# Notebook: a 65-residue minibinder against a putative thioesterase

The target was a putative thioesterase from Actinomycetes; the sequence used may be only one domain of it. Both the structures and the binding outcomes below were computed, by scoring interfaces that a model generated, and nothing was measured.

Target sequence: MNDLTGLQAQRDFDVTDADTAAALGSGTVGVLGTPRLLAWLEAATVSALDGRLGDGETSVGTRVDLKHRKPSAVGSTVRCAAEVTGHDGRKLEFRATAHADDGTLLAEAAIHRAIVDESAFA

Starting binder sequence: MDLKIDFFNPETFLELFREYFKSGQFKDLLALFKTAYASADPELRKKYEKVEEEAKKEFGDKFSF

Backbone model:
């Protein structure tokens, strides 16, 4: 089995009105919502595995521990990065981070994924 | 703000849905739930369906697929 440890990817996302808590009906100042940021970090974990799984395989998220420490305003860019830090059988562990353009750490997460057969989802 | 989710124990979503009920973030949390459901094997989907049933009773129209 190939060891996937060390695979990584970065995805940049621009925060729009649609990504904020205010646009989601809260009435608060327009900053990036935490569940939306998690979706972006998950996308980075998927990108890290692009082309590296076997034929007929995909991955699914199994566990998340996300700490969202600083807000991001509409018009800002969030750089989401993920790296495989552990691989045991079909289980993958990632370290994921989100940074502002100026390098400020916005969030960090431990994300677990499992490699599964695509046929289980067709 | 922290999110701790065990996708193999979807009951953890109920506590998050309650915490975020009056928040604009509720719909994004619901989207995460839907994605996890779609990615689950048949046995795990049964657990999600039970949580969905409970969530519909508790959160009403806000909890829609």
């Amino acid at each position: 089995m190939n060891d996937l440890t060390g695979l990584q990817a970065q995805r940049d996302f621009d925060v729009t009105d649609a990504d904020t808590a205010a646009a989601l009906g809260s009435g608060t100042v327009g900053v990036l919502g935490t569940p939306r940021l998690l979706a972006w970090l998950e996308a980075a974990t998927v990108s890290a595995l692009d082309g590296r799984l076997g034929d007929g395989e995909t991955s699914v998220g199994t566990r998340v521990d996300l700490k969202h420490r600083k807000p991001s305003a509409v018009g800002s860019t969030v750089r989401c990065a993920a790296e495989v830090t552990g691989h045991d059988g079909r289980k993958l562990e990632f370290r994921a981070t989100a940074h502002a353009d100026d390098g400020t750490l916005l969030a960090e997460a431990a994300i677990h994924r499992a490699i599964v057969d695509e046929s289980a989802f067709a | 703000m922290d999110l701790k989710i065990d996708f193999f124990n979807p009951e953890t979503f109920l506590e998050l849905f309650r915490e975020y009920f009056k928040s604009g973030q509720f719909k994004d949390l619901l989207a995460l739930f839907k994605t996890a459901y779609a990615s689950a094997d048949p046995e795990l989907r049964k657990k999600y369906e039970k949580v969905e049933e409970e969530a519909k009773k508790e959160f009403g129209d806000k909890f829609s697929f």

In the starting model, the binder laid its first strand along a target strand. Backbone hydrogen bonds paired binder Met1, Leu3, Ile5 and Phe7 with target His68, Leu66, Val64 and Thr62. Binder Leu3 sat among target Thr34, Pro35, Leu38 and Leu66, and binder Asp6 formed a salt bridge with target Arg63. In the loop after the strand, binder Phe7 covered target Gly61 to Val64, and its neighbor Phe8 rested on target Thr62. Helix 2 made the second contact area. There the side chain of binder Gln25 hydrogen-bonded to the backbone of target Thr34, binder Asp28 formed a salt bridge with target Arg36, and binder Leu32 lay against target Pro35 and Leu38.

Each variant below was built on the best design so far, which at first was this one.

1. Judged against the starting design, tryptophan in place of Asp6 together with glutamate in place of Gln25 conferred much diminished predicted binding. Asp6, in strand 1, had held the salt bridge with target Arg63; Gln25, in helix 2, had bonded to the backbone of target Thr34 and touched target Pro35. The model gave no placement of the variant that could be trusted, so its new contacts could not be read. Tryptophan carries no charge to answer Arg63, which may have contributed. The swaps were not separated, and neither was kept.

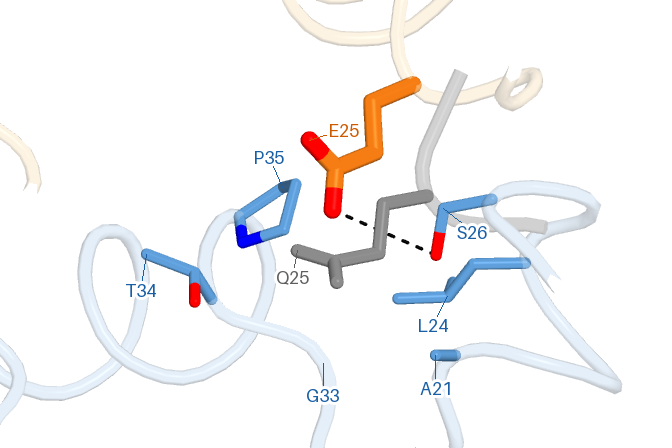
Close-up of glutamate (orange) in place of Gln25 (gray), with target residues including Ala21, Gly33, Thr34 and Pro35 in blue. The close-ups each come from a single predicted structure, whose polar contacts are dashed; the text goes by what most predictions agree on, which may be fewer bonds.

2. With tyrosine in place of Lys4 and alanine in place of Asp28, the binder was predicted to underperform the best design so far by a wide margin. Lys4, in strand 1, had lain against target Asp65, an oppositely charged neighbor. Asp28, in helix 2, had touched target Pro35 and bridged to target Arg36. Again no reliable pose emerged. Both swaps removed a charge that faced its opposite on the target, a plausible reason for the loss, though the pair cannot be split. The starting design was retained.

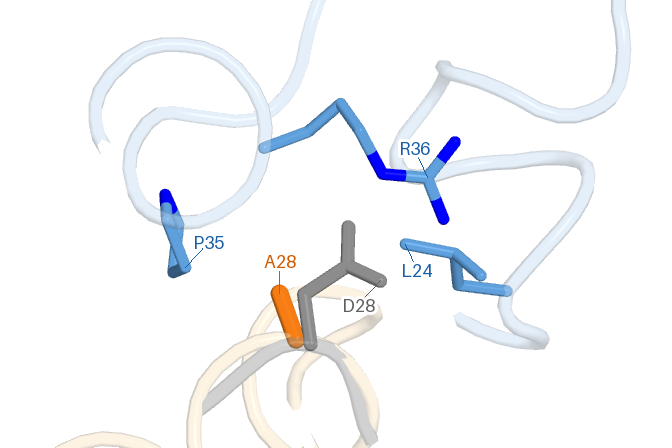
Close-up of alanine in place of Asp28, laid onto the earlier design's pose, with target Leu24, Pro35 and Arg36.

3. In the variant with valine in place of Phe7 and asparagine in place of Asp28, the predicted bond with the target was weaker than in the best design so far. Phe7 had spread over target Gly61, Thr62, Arg63 and Val64, while Asp28 had held its salt bridge with target Arg36. The variant's own pose was too uncertain to read. Valine is smaller and has no ring, and asparagine is neutral, so lost surface and lost charge may both have counted. Neither swap was carried forward.

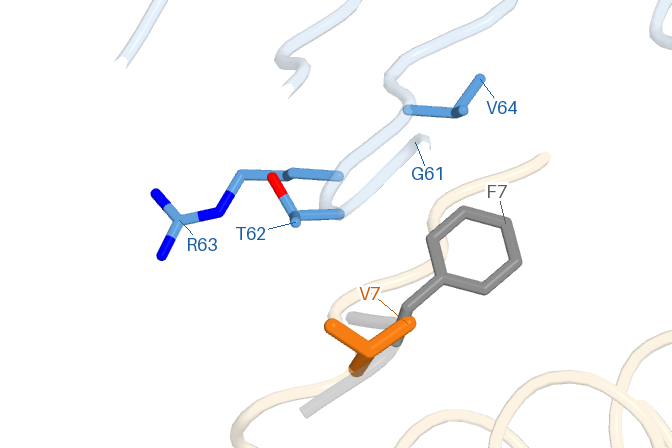
Close-up of valine in place of Phe7, with target Gly61, Thr62, Arg63 and Val64.

4. Computed: proline in place of Leu3 vs. the best design so far; outcome strongly negative for predicted binding. This swap was made alone. Leu3, in the middle of strand 1, had filled a greasy spot formed by target Thr34, Pro35, Leu38 and Leu66, and its backbone had paired with that of Leu66. No dependable pose was found for the proline version. Proline lacks a backbone N–H and fits poorly into paired strands, which probably explains the loss. Leucine stayed.

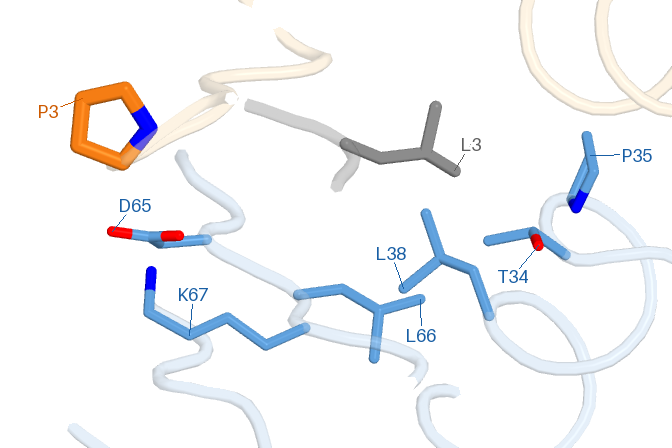
Close-up of proline in place of Leu3, laid onto the earlier design's pose, with target residues including Thr34, Pro35, Leu38 and Leu66.

5. Judged against the best design so far, phenylalanine in place of Met1 plus glutamate in place of Leu29 conferred much diminished predicted binding. Met1 opened strand 1, resting on target Thr34 and pairing its backbone with target His68. Leu29, in helix 2, had only grazed target Pro35. The new contacts could not be modelled with confidence. Glutamate puts a charge beside a nonpolar proline, a possible cause, but the larger ring at position 1 may equally have been at fault. Both swaps were dropped.

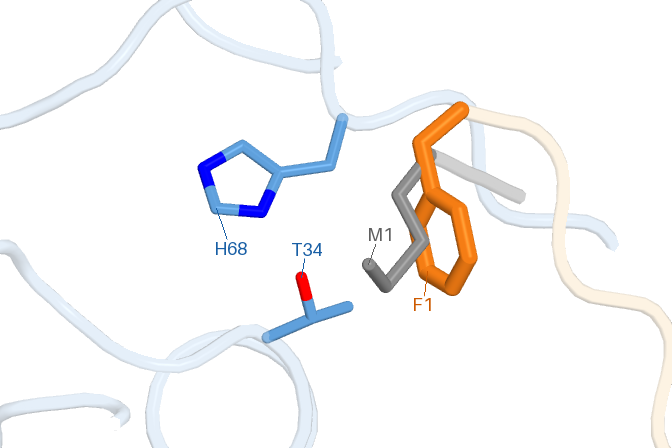
Close-up of phenylalanine in place of Met1, with target Thr34 and His68.

6. With alanine in place of Phe8 and glutamate in place of Gly24, the binder was predicted to match the best design so far, near enough. Phe8, in the loop after strand 1, had rested on target Thr62; alanine made only slight contact there. Gly24, in the loop before helix 2, had brushed target Ala21 and Ser26, whereas glutamate lay against target Ala22. The small loss at one site and small gain at the other may have offset each other. With no gain overall, the starting design remained the reference.

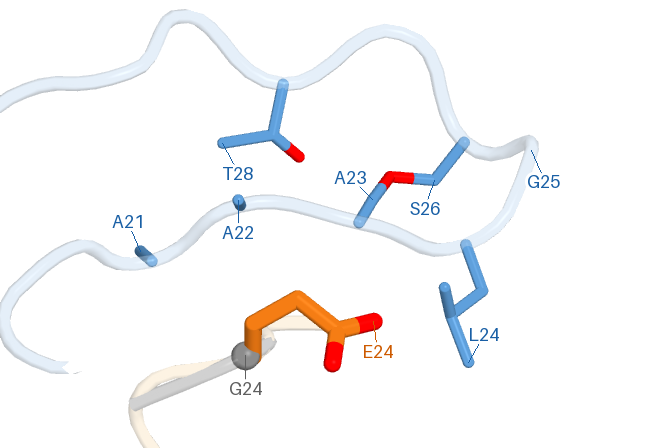
Close-up of glutamate in place of Gly24, with target residues including Ala21, Ala22 and Ser26.

7. In the variant with leucine in place of Met1 and lysine in place of Leu3, the predicted bond with the target was far weaker than in the best design so far. Met1 had touched target Thr34 and paired with target His68; Leu3 had sat among target Thr34, Pro35, Leu38 and Leu66. No trustworthy pose was available for the replacements. Lysine brings a positive charge into a mostly nonpolar pocket, which likely hurt, although leucine at position 1 was not tested apart from it. Neither swap was kept.

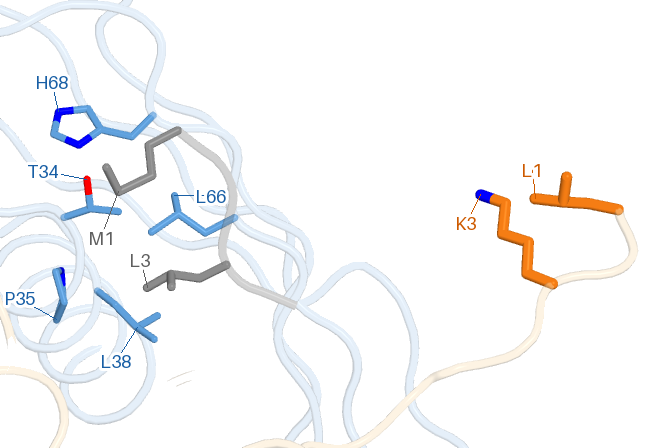
Close-up of lysine in place of Leu3 and leucine in place of Met1, laid onto the earlier design's pose, with target residues including Thr34, Leu38, Leu66 and His68.

8. Computed: glycine in place of Ala40 with lysine in place of Arg45 vs. the best design so far; outcome strongly negative for predicted binding. Ala40, in the loop after helix 2, had made only faint contact with target Phe121, and Arg45, in helix 3, had no steady contact at all. The variant's pose could not be trusted. So large a drop is not explained by the contacts. The starting residues were retained.

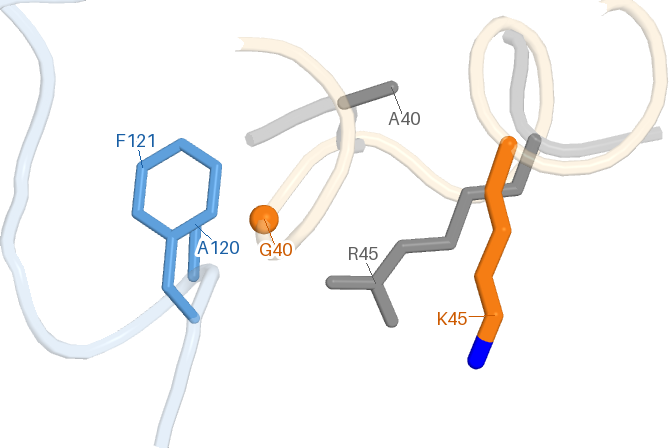
Close-up of glycine in place of Ala40 and lysine in place of Arg45, laid onto the earlier design's pose, with target Ala120 and Phe121.

9. Judged against the best design so far, isoleucine in place of Phe8 and glutamate in place of Asp28 conferred essentially no change in predicted binding. Isoleucine touched target Thr62 only lightly, where Phe8 had rested on it. Glutamate kept contact with target Pro35 and reached target Leu24, but the salt bridge with target Arg36 was gone. Binder Asp2 newly lay against target Lys67. Glutamate does preserve the negative charge at position 28, which may have softened the change. The starting design still stood.

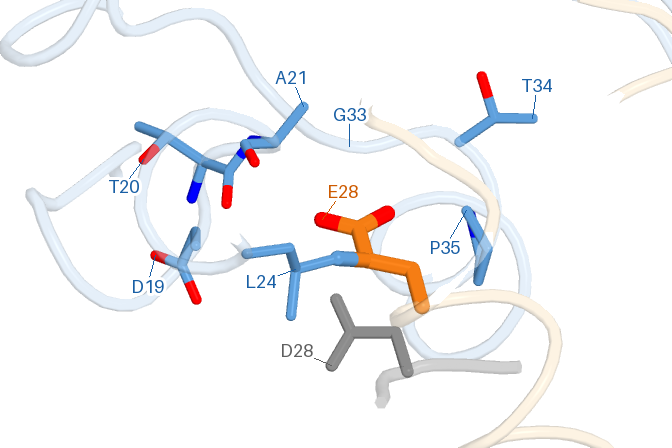
Close-up of glutamate in place of Asp28, with target residues including Leu24, Thr34 and Pro35.

10. With tyrosine in place of Phe7 and glutamate in place of Gln25, the binder was predicted to outperform the best design so far by a wide margin. Tyrosine kept its place over target Gly61 and Thr62 and its backbone bond with Thr62, and added a hydrogen bond to target Glu42. Glutamate still bonded to the backbone of target Thr34 and now touched target Ala21, Gly33 and Pro35. Nearby, binder Ser23, Gly24 and Lys27 gained hydrogen bonds to the target backbone at Ala21 and Ala18, while Met1 lost its touch on Thr34. Tyrosine's hydroxyl, absent from phenylalanine, plausibly helped, but the two swaps were not separated. Both were carried forward.

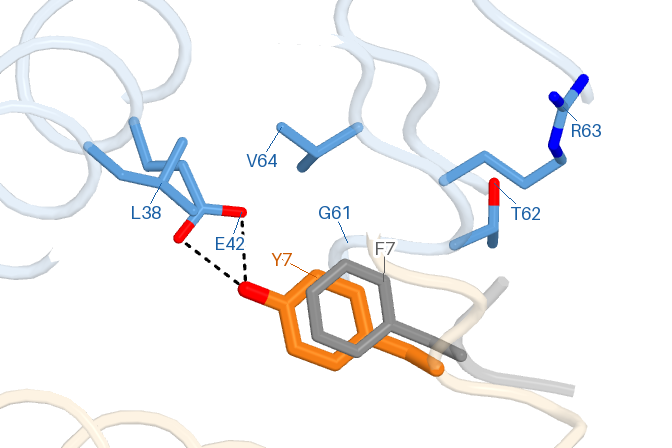
Close-up of tyrosine in place of Phe7, with target residues including Glu42, Gly61, Thr62 and Val64.

11. In the variant with leucine in place of Glu25 and isoleucine in place of Lys27, the predicted bond with the target was far weaker than in the best design so far. Glu25 had bonded to the backbone of target Thr34; leucine scarcely met that residue. Lys27 had bonded to the backbone of target Ala18, despite sitting near the like-charged target Arg36; isoleucine only skimmed target Leu24. The bonds from binder Ser23 and Gly24 to target Ala21 also vanished. Neither new side chain can hydrogen-bond, a likely part of the loss. Glu25 and Lys27 stayed.

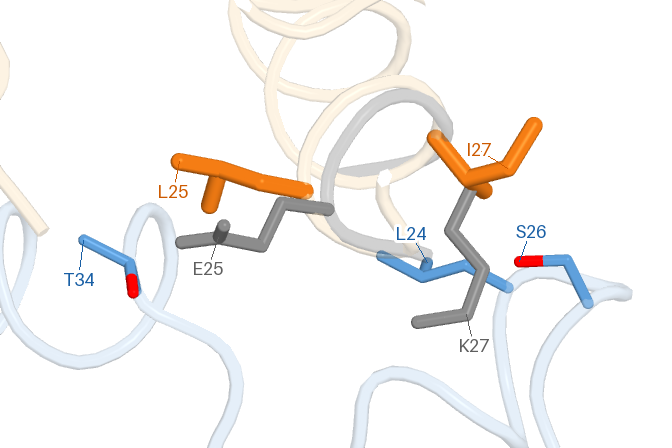
Close-up of leucine in place of Glu25 and isoleucine in place of Lys27, with the old binder laid onto the new pose and target Leu24, Ser26 and Thr34 drawn.

12. Computed: leucine in place of Phe8 vs. the best design so far; outcome positive for predicted binding. The swap was made alone, so the gain belongs to it. Leucine rested on target Thr62 just as Phe8 had, and the side-chain bond from binder Ser23 to the backbone of target Ala21 was lost. The contacts therefore do not explain the improvement. Leu8 was carried forward.

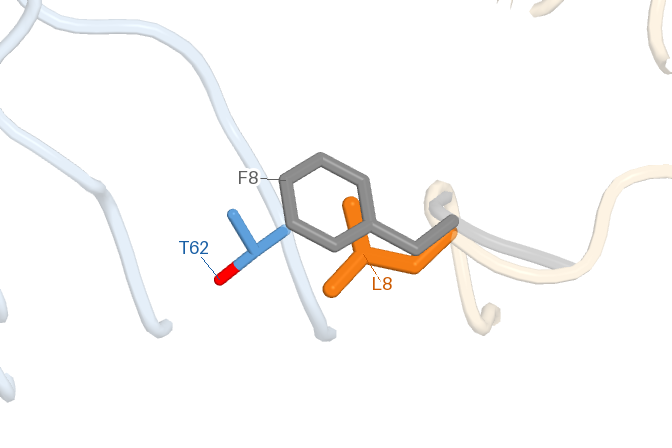
Close-up of leucine in place of Phe8, with target Thr62.

13. Judged against the best design so far, valine in place of Ala31 conferred much diminished predicted binding. Ala31 sat in helix 2 and had no steady contact with the target; neither did valine, and no other contact was seen to change. Any cause probably lay within the binder, since valine is bulkier than alanine and less at ease in a helix. Alanine was retained.

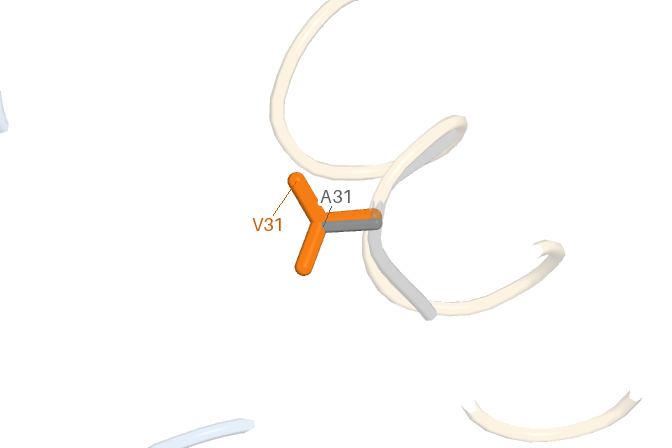
Close-up of valine in place of Ala31; no target residue is close enough to be drawn.

14. With lysine in place of Glu19 and glutamate in place of Gly24, the binder was predicted to underperform the best design so far by a wide margin. Position 19, in helix 1, had no steady target contact before or after. Gly24 had paired its backbone with that of target Ala21; glutamate only brushed that residue. Elsewhere, binder Asp6 lost its salt bridge with target Arg63, and binder Tyr7 and Tyr20 lost contact with target Glu42 and Pro35. Loss of these polar links may account for the drop, but the swaps were not separated. Both were dropped.

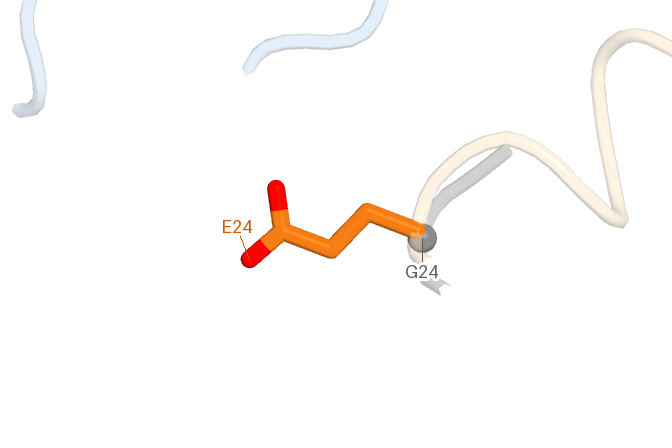
Close-up of glutamate in place of Gly24, with the old binder laid onto the new pose; no target residue is close enough to be drawn.

15. In the variant with glutamate in place of Gly24 and valine in place of Ala31, the predicted bond with the target was far weaker than in the best design so far. Glutamate lay against target Ala21 and Ala22 but gave up the backbone bond to Ala21. Position 31 again touched nothing on the target. Binder Tyr20 left target Pro35, and Lys27 lost its bond to the backbone of target Ala18. Valine alone had already brought a large predicted loss, so the share owed to glutamate is unclear. Neither swap was kept.

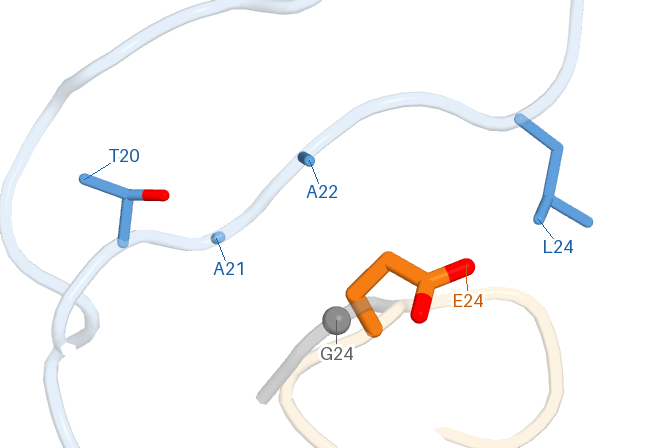
Close-up of glutamate in place of Gly24, with target Thr20, Ala21, Ala22 and Leu24.

16. Computed: methionine in place of Gly24 with lysine in place of Arg45 vs. the best design so far; outcome strongly negative for predicted binding. Methionine rested on target Ala22, but the backbone bond between Gly24 and target Ala21 was gone. Position 45, in helix 3, had no steady target contact with either residue. The lost bond may have mattered more than the added nonpolar surface, though lysine's part was not isolated. Gly24 and Arg45 stayed.

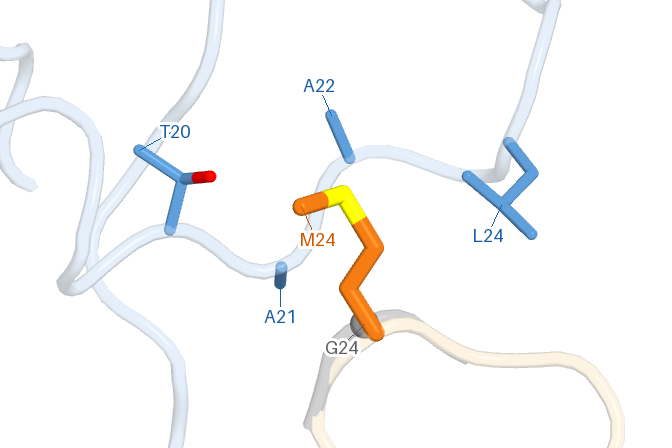
Close-up of methionine in place of Gly24, with target Thr20, Ala21, Ala22 and Leu24.

17. Judged against the best design so far, asparagine in place of Lys22 and arginine in place of Glu52 conferred improved predicted binding. Lys22 lay in the loop before helix 2 and Glu52 in helix 3. Neither position had steady target contact before or after, so the contacts give no reason for the gain, nor do they show which swap supplied it. Both were carried forward.

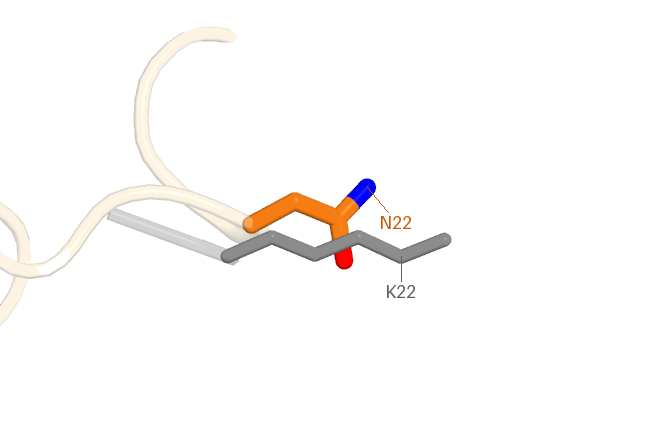
Close-up of asparagine in place of Lys22; no target residue is close enough to be drawn.

18. With leucine in place of Ser23, the binder was predicted to underperform the best design so far. Ser23, in the loop before helix 2, had only lightly met target Ala21, and leucine did no more. Binder Ile5, over in strand 1, lost its contact with target Leu38. Leucine's extra nonpolar bulk brought no added contact, and the local view does not explain the loss. Serine was retained.

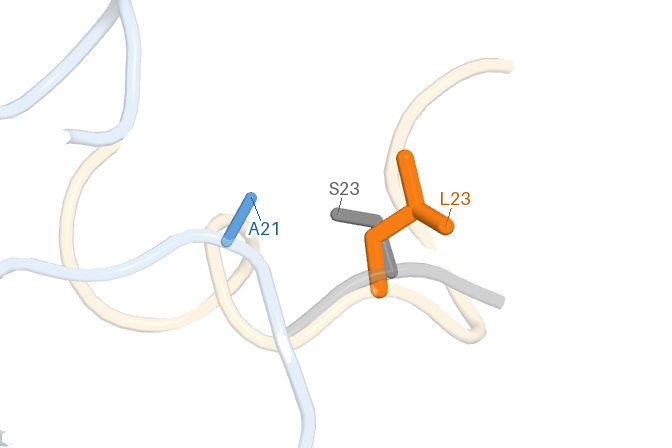
Close-up of leucine in place of Ser23, with target Ala21.

The best design overall was therefore the one from variant 17, carrying Tyr7, Leu8, Asn22, Glu25 and Arg52. It was predicted to bind far better than the start, with a confidently modelled interface.

Final binder sequence: MDLKIDYLNPETFLELFREYFNSGEFKDLLALFKTAYASADPELRKKYEKVREEAKKEFGDKFSF

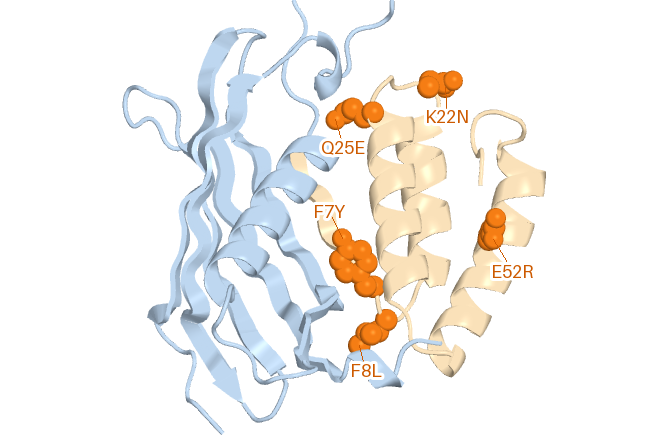
The whole final complex, with the target in pale blue, the binder in pale orange, and the side chains that differ from the start as orange spheres.

What this target wants from a binder, as far as the predictions go, is a paired strand and a well-anchored helix. Along the strand, position 3 favored leucine for the nonpolar pocket of target Thr34, Pro35, Leu38 and Leu66; proline alone was strongly disfavored, and lysine fared badly in a pair. Met1, Lys4 and Asp6 are best left alone, although their replacements were only tried in company. Position 7 favored an aromatic side chain, with tyrosine able to reach target Glu42. Position 8 favored leucine; alanine and isoleucine, each tried with a partner, brought no gain over phenylalanine.

In helix 2, position 25 suited a side chain that can bond to the backbone of target Thr34. Glutamate did so in the best design, though it also appeared in a failed pair. Lys27 is worth keeping for target Ala18, and an acid at position 28 for the ground near target Arg36. Just before the helix, Gly24 looked worth protecting once its backbone had paired with target Ala21, and Ser23 was better than leucine. The predictions also advise against valine at position 31, even though that residue never touches the target. The gain from Asn22 and Arg52 likewise came without contact, a reminder that an interface view does not explain everything.